Sequence changes in a nanobody designed against a helix-turn-helix regulator

The nanobody covered a largely helical surface of its target, a helix-turn-helix transcriptional regulator from Pseudomonadota. The site combined nonpolar side chains with arginines and glutamates from the C-terminal helices, and extended to a helix near the N-terminus and a short loop.

Target sequence: MSPTPLRDQFTKRLKEARLAMGISQRELGRRIGLSEDVVSSRVTRYEQGTSEPDFATAGKMAAELGVPLAYLLADSDVLANVILAAARMPHAEQRRLATELKERAKRSSGAEQAECDSD

Starting nanobody: QVQLQESGGGLVQPGGSLRLSCAASGFTLSDSIMSWVRQAPGEGREWVSFIIVALDFTYYADSVKGRFTIARDNVKNTLYLLMDSLKSDDTAVYYCAKLAIAASVPGGYYWGQGTQVTVSS

Computed backbone of the complex, before any changes:
Amino acid sequence: MSPTPLRDQFTKRLKEARLAMGISQRELGRRIGLSEDVVSSRVTRYEQGTSEPDFATAGKMAAELGVPLAYLLADSDVLANVILAAARMPHAEQRRLATELKERAKRSSGAEQAECDSD
Amino acid sequence: QVQLQESGGGLVQPGGSLRLSCAASGFTLSDSIMSWVRQAPGEGREWVSFIIVALDFTYYADSVKGRFTIARDNVKNTLYLLMDSLKSDDTAVYYCAKLAIAASVPGGYYWGQGTQVTVSS
């Protein structure tokens, strides 16, 4: 799997998160403090990928939508959802998840496939 | 929309077994992160298990590891919790939960109504 370009991932998830909250582009712009002159046009351009927000603006949109900025930027939908789910867990559970993901990655990539190799 | 209906709870003796079911509608289970969460009387919610369905990756809280198994049937769009070696400490209402994108839903998850599990000694 090759990841889609970063901008395409961000614009897709920004729009999805906004629609999931049921708010307009204008309303999102208002909530992050854009002036009334530009609220809808600015967010429209972010969602269309014709303008990129800076980190501060992207962070404000993520916070207002209740998702981590990393969720908006993730390489794939599966990874994005893992990030979102982990962000909603207690820190101790995040640590156990990270450990288990590392263990699974080791079993997939190396000598831990010995059962297949021992045939 | 998203609906989750738990079933399979009941009264069981210590050491016994139960299988909980969560019938899902309004979304495809195969694309989801699904959880089992329990709440004992007077206590907060505890994440018991979850599955990242696309990765076939399962996680278990230490309190249930080795005793509980999360499973799913994508054709029936149903999530399961297989519970073995039950203890009185497992007495709780068990909820099925689906990760939501929007934080406007409570806790960032869609919840079922819950099913009561009672382990009496």
């Amino acid at each position: 799997m090759s990841p889609t370009p970063l901008r395409d991932q961000f614009t897709k998830r920004l729009k999805e998160a906004r629609l999931a909250m049921g708010i307009s582009q204008r309303e999102l712009g208002r909530r992050i403090g854009l002036s009334e002159d530009v609220v809808s046009s600015r967010v429209t351009r972010y969602e269309q990928g014709t303008s990129e927000p800076d980190f501060a603006t992207a962070g404000k949109m993520a916070a207002e939508l209740g998702v981590p900025l990393a969720y908006l930027l993730a390489d794939s939908d599966v990874l994005a959802n893992v990030i979102l789910a982990a962000a909603r867990m207690p820190h101790a559970e995040q640590r156990r998840l990270a450990t288990e993901l590392k263990e699974r990655a080791k079993r997939s990539s190396g000598a831990e496939q010995a059962e297949c190799d021992s045939d | 929309q998203v609906q989750l209906q738990e079933s399979g709870g009941g009264l069981v003796q210590p050491g016994g077994s139960l299988r909980l079911s969560c019938a899902a509608s309004g979304f495809t289970l195969s694309d989801s992160i699904m959880s089992w969460v329990r709440q004992a009387p007077g206590e907060g919610r505890e994440w018991v298990s979850f599955i990242i369905v696309a990765l076939d990756f399962t996680y278990y809280a230490d309190s249930v590891k080795g005793r509980f198994t999360i499973a799913r049937d994508n054709v029936k769009n149903t999530l399961y919790l297989l519970m073995d070696s039950l203890k009185s400490d497992d007495t709780a209402v068990y909820y099925c939960a689906k990760l939501a994108i929007a934080a406007s839903v409570p806790g960032g998850y869609y919840w079922g109504q819950g099913t009561q599990v009672t382990v009496s000694s």

All structures, and every judgment that binding rose, fell or held, came from computation rather than measurement. Residues were numbered sequentially along each chain, not by an antibody scheme. Each mutant was made from and compared with the parent sequence, the best design up to that point.

A102I was computed to be unfavorable. In CDR3, Ala102 had rested against target Ala20 and Met21, whereas isoleucine touched only Ala20, and binder Tyr59 also lost contact with target Arg96. The larger, branched side chain apparently fitted this helix surface less well.

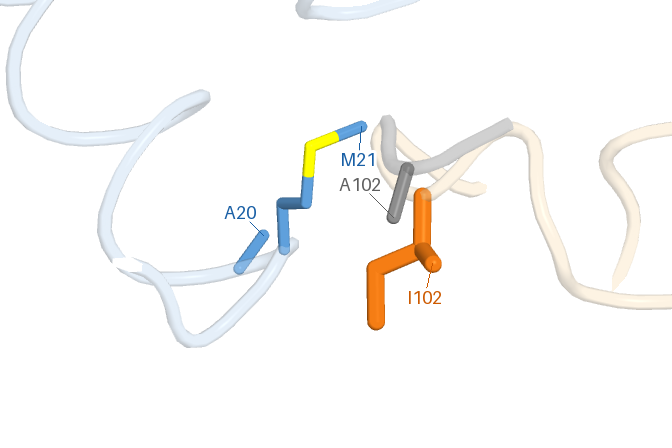
A102I beside target Ala20 and Met21, with the old side chain gray, the new one orange and target residues blue. These views use one predicted model apiece and draw its polar contacts as dashes; the text goes by what most predictions agree on, which may be fewer bonds.

With A54V/Y109T, predicted affinity fell sharply. Ala54 in CDR2 had only grazed target Val78, as Tyr109 in CDR3 had grazed target Ala85 and Arg88, yet the mutant could not be placed reliably. Such light contacts did not explain the loss, and neither change could be singled out.

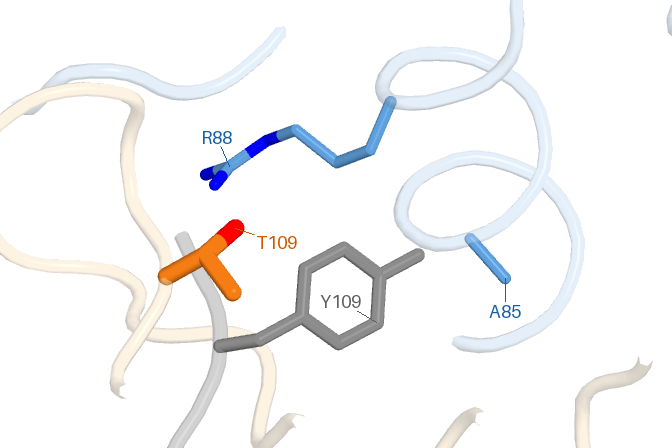
Y109T with target Ala85 and Arg88.

D31E/L99R was far inferior by the score, and no dependable binding mode emerged. Asp31 in CDR1 had merely brushed target Asn81, while Leu99 in CDR3 had nestled against target Asn81, Leu84 and Ala85. A long, charged arginine would plausibly suit that mostly nonpolar patch poorly, although this pair did not isolate its effect.

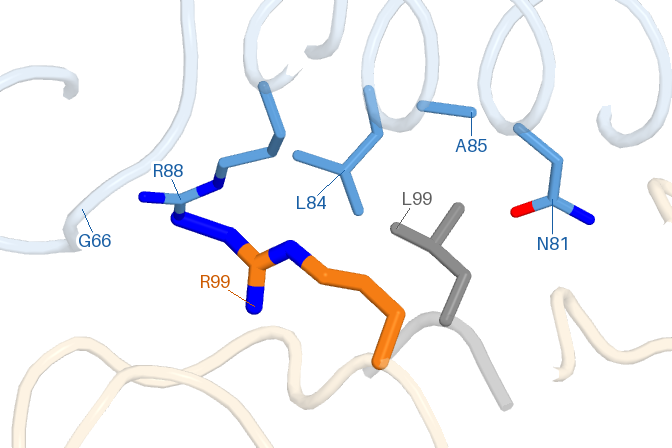
L99R with target Gly66, Asn81, Leu84, Ala85 and Arg88.

L99F was computed to be strongly unfavorable. Phenylalanine kept the position facing target Asn81, Leu84 and Ala85 hydrophobic, but the modelled complex became uncertain. The patch therefore seemed to require the size and shape of leucine as well as its nonpolar character.

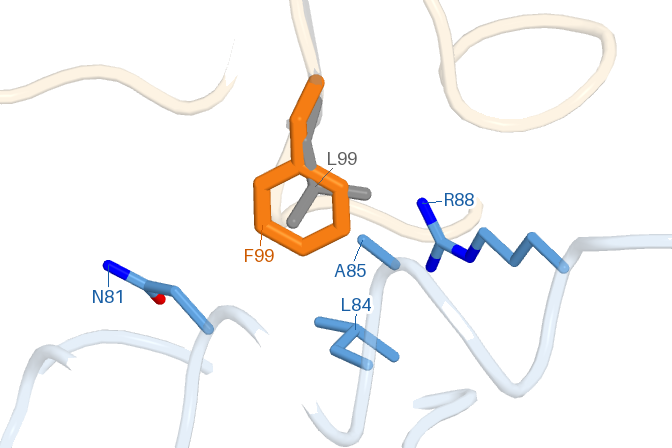
L99F with target Asn81, Leu84, Ala85 and Arg88.

F57Y left predicted affinity about level and was not retained. Phe57 in CDR2 had lain against target Leu97, Leu101 and Arg104. Tyrosine kept the arginine contact and added a hydrogen bond to it but left both leucines, so the polar gain may have offset the loss of hydrophobic packing.

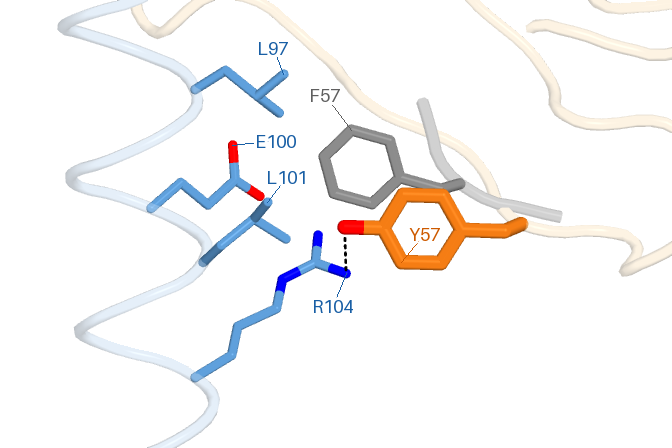
F57Y with target Leu97, Glu100, Leu101 and Arg104.

D31N/I33M was roughly equivalent by the score, and the parent sequence stood. In CDR1, Asn31 lacked even the faint contact that aspartate had made with target Asn81. Ile33 had touched target Asn81, Val82 and Ala85, while methionine reached only Ala85, which suggested that some CDR1 packing was dispensable.

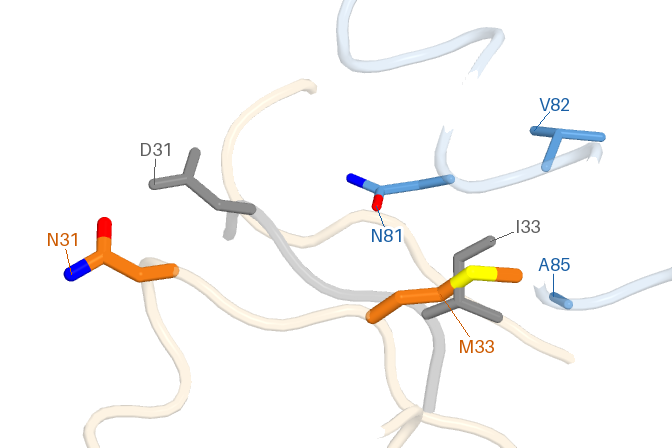
D31N/I33M with target Asn81, Val82 and Ala85.

Predicted affinity fell steeply for I33V/A100P, which had no well-defined position on the target. Valine shortened the side chain facing target Asn81, Val82 and Ala85. Proline replaced a CDR3 alanine whose backbone had hydrogen-bonded to target Arg88, and its ring may have distorted that loop, but this mutant alone could not separate the two effects.

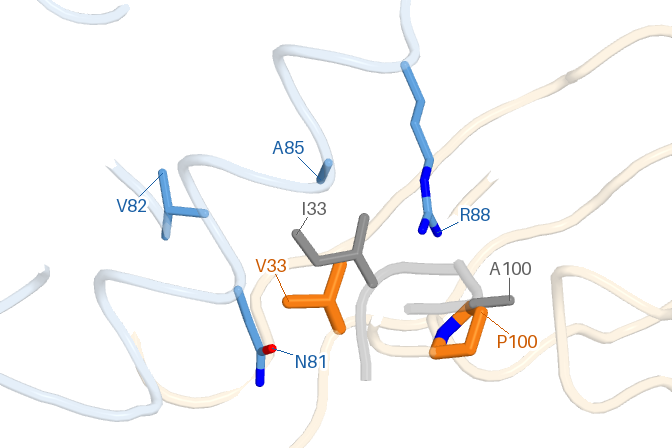
I33V/A100P with target Asn81, Val82, Ala85 and Arg88.

Y59R was computed to be highly unfavorable. Tyr59 in CDR2 had leaned on target Arg96 and Glu100, and with arginine no trustworthy complex was obtained. Although arginine can pair with a glutamate, it apparently could not stand in for the tyrosine here.

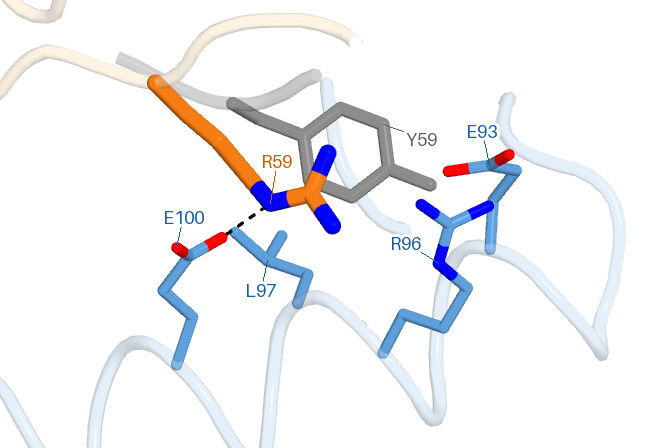
Y59R with target Glu93, Arg96, Leu97 and Glu100.

The A102Y mutant was inferior by the score. A large aromatic group replaced the methyl that had met target Ala20 and Met21, and the nanobody's placement became unclear. As with isoleucine, excess bulk was a likely cause.

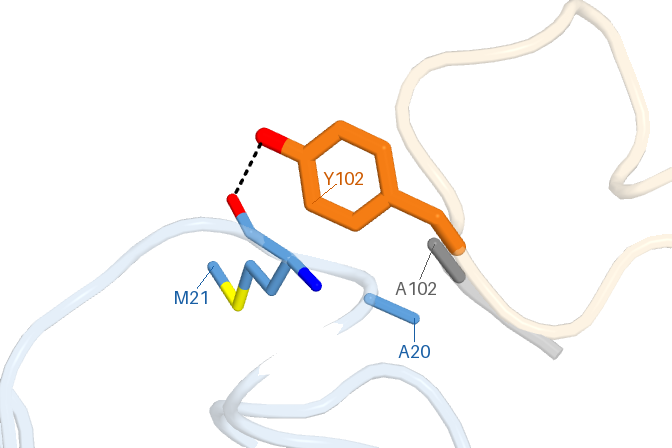
A102Y with target Ala20 and Met21.

G108D brought a large fall in predicted affinity. The backbone of Gly108 in CDR3 had hydrogen-bonded to target Arg88, and the mutant gave no reliable structure of the complex despite offering that arginine an opposite charge. The loop may have needed the conformational freedom or small size of glycine.

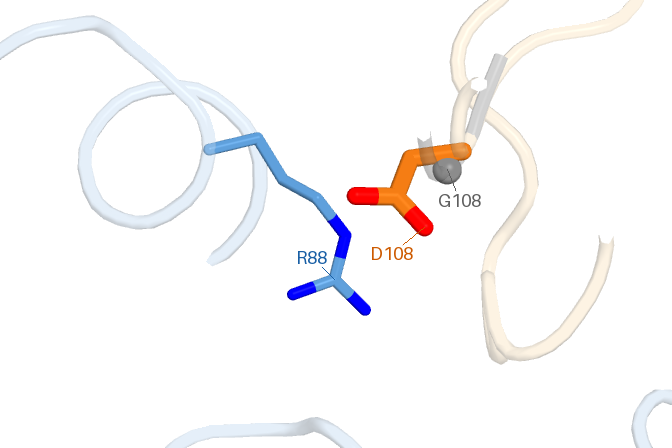
G108D with target Arg88.

I33W/G108Q was far inferior by the score, with its binding geometry unresolved. Tryptophan could have crowded target Asn81, Val82 and Ala85, where isoleucine had fitted, and glutamine could have disturbed the backbone bond to target Arg88. Either change might have been responsible.

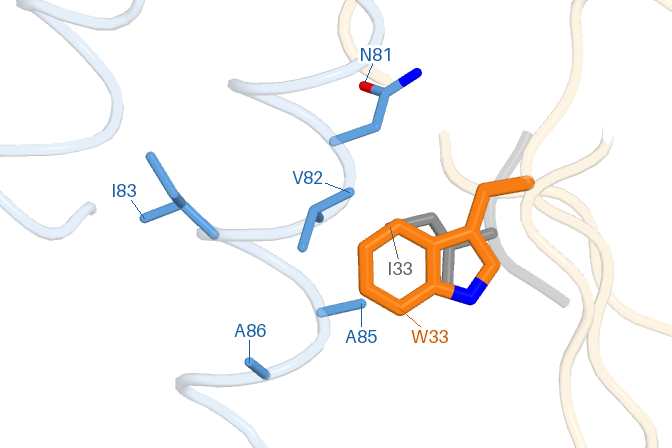
I33W with target Asn81, Val82, Ile83, Ala85 and Ala86.

Predicted affinity fell with I101Q. Ile101 in CDR3 had covered target Ala17 and Ala20 while its backbone hydrogen-bonded to target Arg88, but the mutant could not be positioned with confidence. A polar amide was probably a poor partner for those alanine methyl groups.

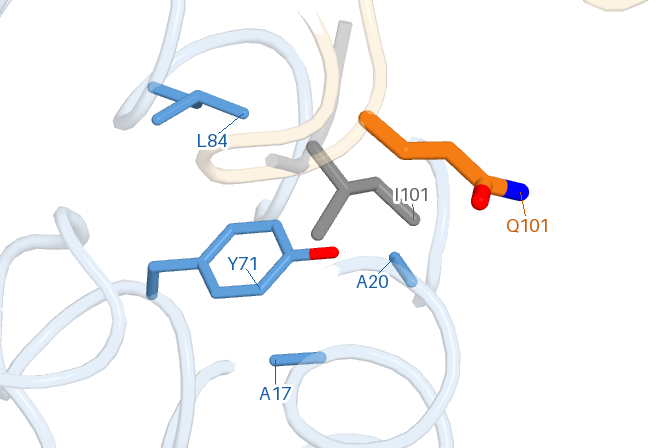
I101Q with target Ala17, Ala20, Tyr71 and Leu84.

L55H/A103G was computed to be favorable and became the parent sequence. His55 in CDR2 preserved the leucine's contact with target Val78. In CDR3, Ala103 had touched target Gly66, whereas glycine formed a backbone-to-backbone hydrogen bond with target Leu65, perhaps because losing the methyl let the chains approach.

Elsewhere, binder Trp47, Phe50 and Ile52 gained contacts with target Met89, Ala85 and Asn81, respectively. Binder Ile33 parted from target Ala85, and binder Phe57 from target Leu97 and Arg104. The benefit could not be assigned to either change alone.

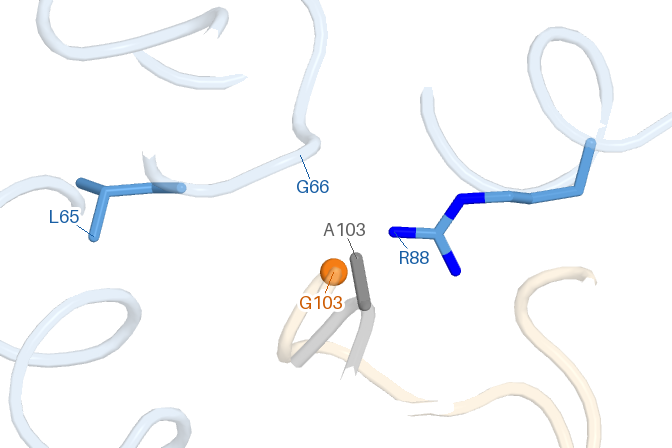
A103G with target Leu65, Gly66 and Arg88.

On this background, Y59I was far inferior by the score. Tyr59 now lay against target Leu97 and Glu100, and isoleucine yielded no credible arrangement of the two proteins. A shorter, branched hydrophobe seemed unable to replace the flat ring and its polar tip.

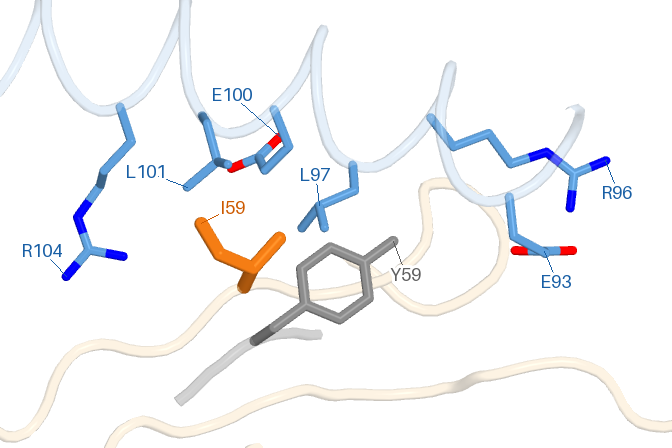
Y59I with target Glu93, Arg96, Leu97, Glu100, Leu101 and Arg104.

With Y59Q, predicted affinity fell greatly, and the mode of binding was left in doubt. Glutamine could form hydrogen bonds but had no ring to lay against target Leu97 and Glu100, which suggested that polarity alone was also insufficient.

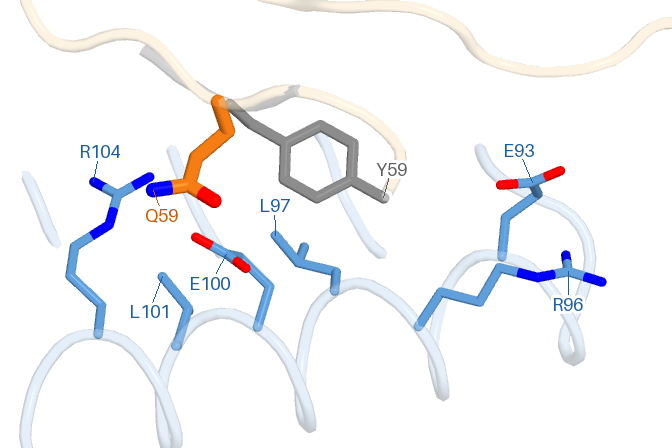
Y59Q laid onto the earlier design's pose, with target Glu93, Arg96, Leu97, Glu100, Leu101 and Arg104.

A102D was superior by the score and was carried forward. Aspartate kept the alanine's contact with target Ala20 but not Met21, and binder Tyr109 gained a hydrogen bond to the backbone of target Ala85. Binder Phe50, Ile52 and Leu99 lost contacts with target Ala85, Val82 and Arg88, respectively. A short, polar side chain may have suited this position better than the bulky ones tried on the earlier parent sequence, although it formed no salt bridge that would explain the gain.

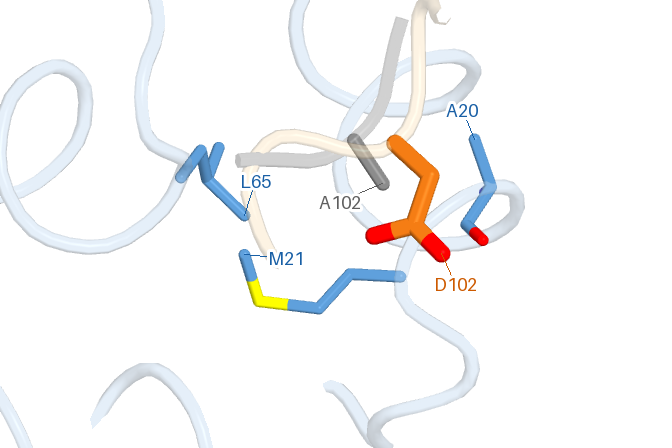
A102D with target Ala20, Met21 and Leu65.

D102E/G108A was computed to be very unfavorable, and no convincing complex resulted. Glutamate lengthened the side chain beside target Ala20, while alanine added a methyl where the backbone had bonded to target Arg88. The result agreed with a need for glycine at binder position 108, but the glutamate might also have contributed.

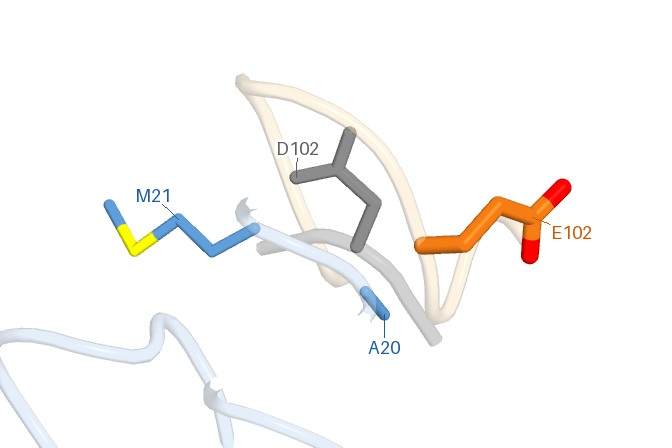
D102E with target Ala20 and Met21.

With I33V, predicted affinity rose, and the change entered the parent sequence. Ile33 by then touched only target Asn81, and the smaller valine did the same, so the contacts did not account for the gain. The result pointed to proline as the likelier problem in I33V/A100P, though the backgrounds differed.

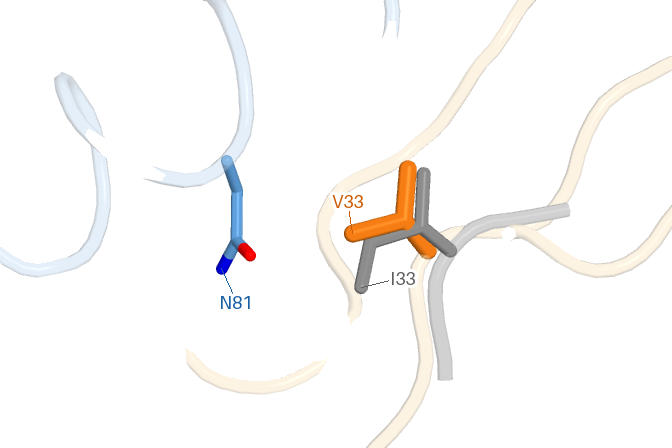
I33V with target Asn81.

Y59F was far inferior by the score. Phenylalanine kept the contacts with target Leu97 and Glu100 and added target Met89 and Arg96, while binder Phe57 gained target Leu101. However, target Glu93 lost its packing with binder Glu46 and its hydrogen bond to the backbone of binder Trp47, and binder Ile52 left target Val78. The tyrosine hydroxyl may have helped to set the nanobody's orientation, although no hydrogen bond from it to the target was seen.

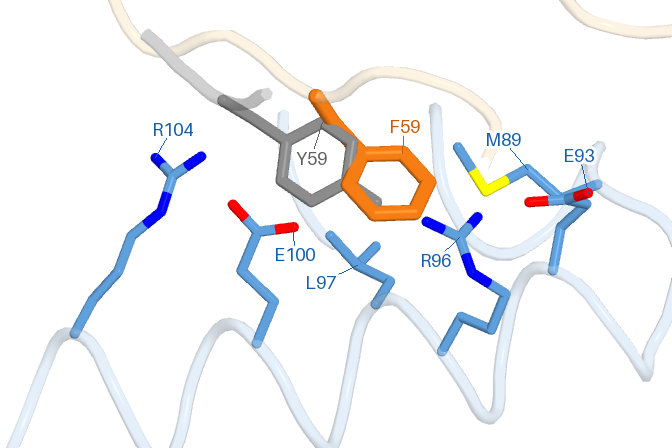
Y59F with target Met89, Glu93, Arg96, Leu97, Glu100 and Arg104.

The best design overall carried I33V/L55H/A102D/A103G. Its predicted affinity was far above that of the starting nanobody, and its interface was modelled with confidence.

Final nanobody: QVQLQESGGGLVQPGGSLRLSCAASGFTLSDSVMSWVRQAPGEGREWVSFIIVAHDFTYYADSVKGRFTIARDNVKNTLYLLMDSLKSDDTAVYYCAKLAIDGSVPGGYYWGQGTQVTVSS

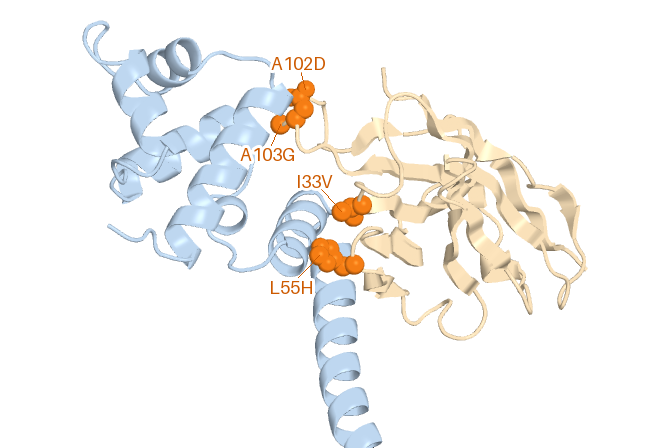
The final complex, with the target pale blue, the binder pale orange and the side chains that differ from the start as orange spheres.

The predictions favored a binder that held target Arg88 through backbone hydrogen bonds from Ala100 and Gly108, with binder Tyr109 lying against that arginine and bonding to the backbone of target Ala85. Nonpolar patches were best met by aliphatic side chains, with binder Leu99 on target Leu84 and Ala85 and binder Ile101 on target Ala20. Target Leu97 and Glu100 called for tyrosine at binder position 59, whereas position 57 accepted phenylalanine or tyrosine. Binder Trp47 and Phe50 on target Met89, and a salt bridge from binder Lys65 to target Glu100, also contributed contacts but were never varied.

Around these residues, the predictions favored compact side chains on the binder: valine at 33, aspartate at 102 and glycine at 103, the last tested only with histidine at 55. They disfavored every tested replacement of Tyr59, a larger residue at 99, a polar amide at 101 and bulky hydrophobes at 102, as well as every mutant that placed proline at 100 or gave up the glycine at 108.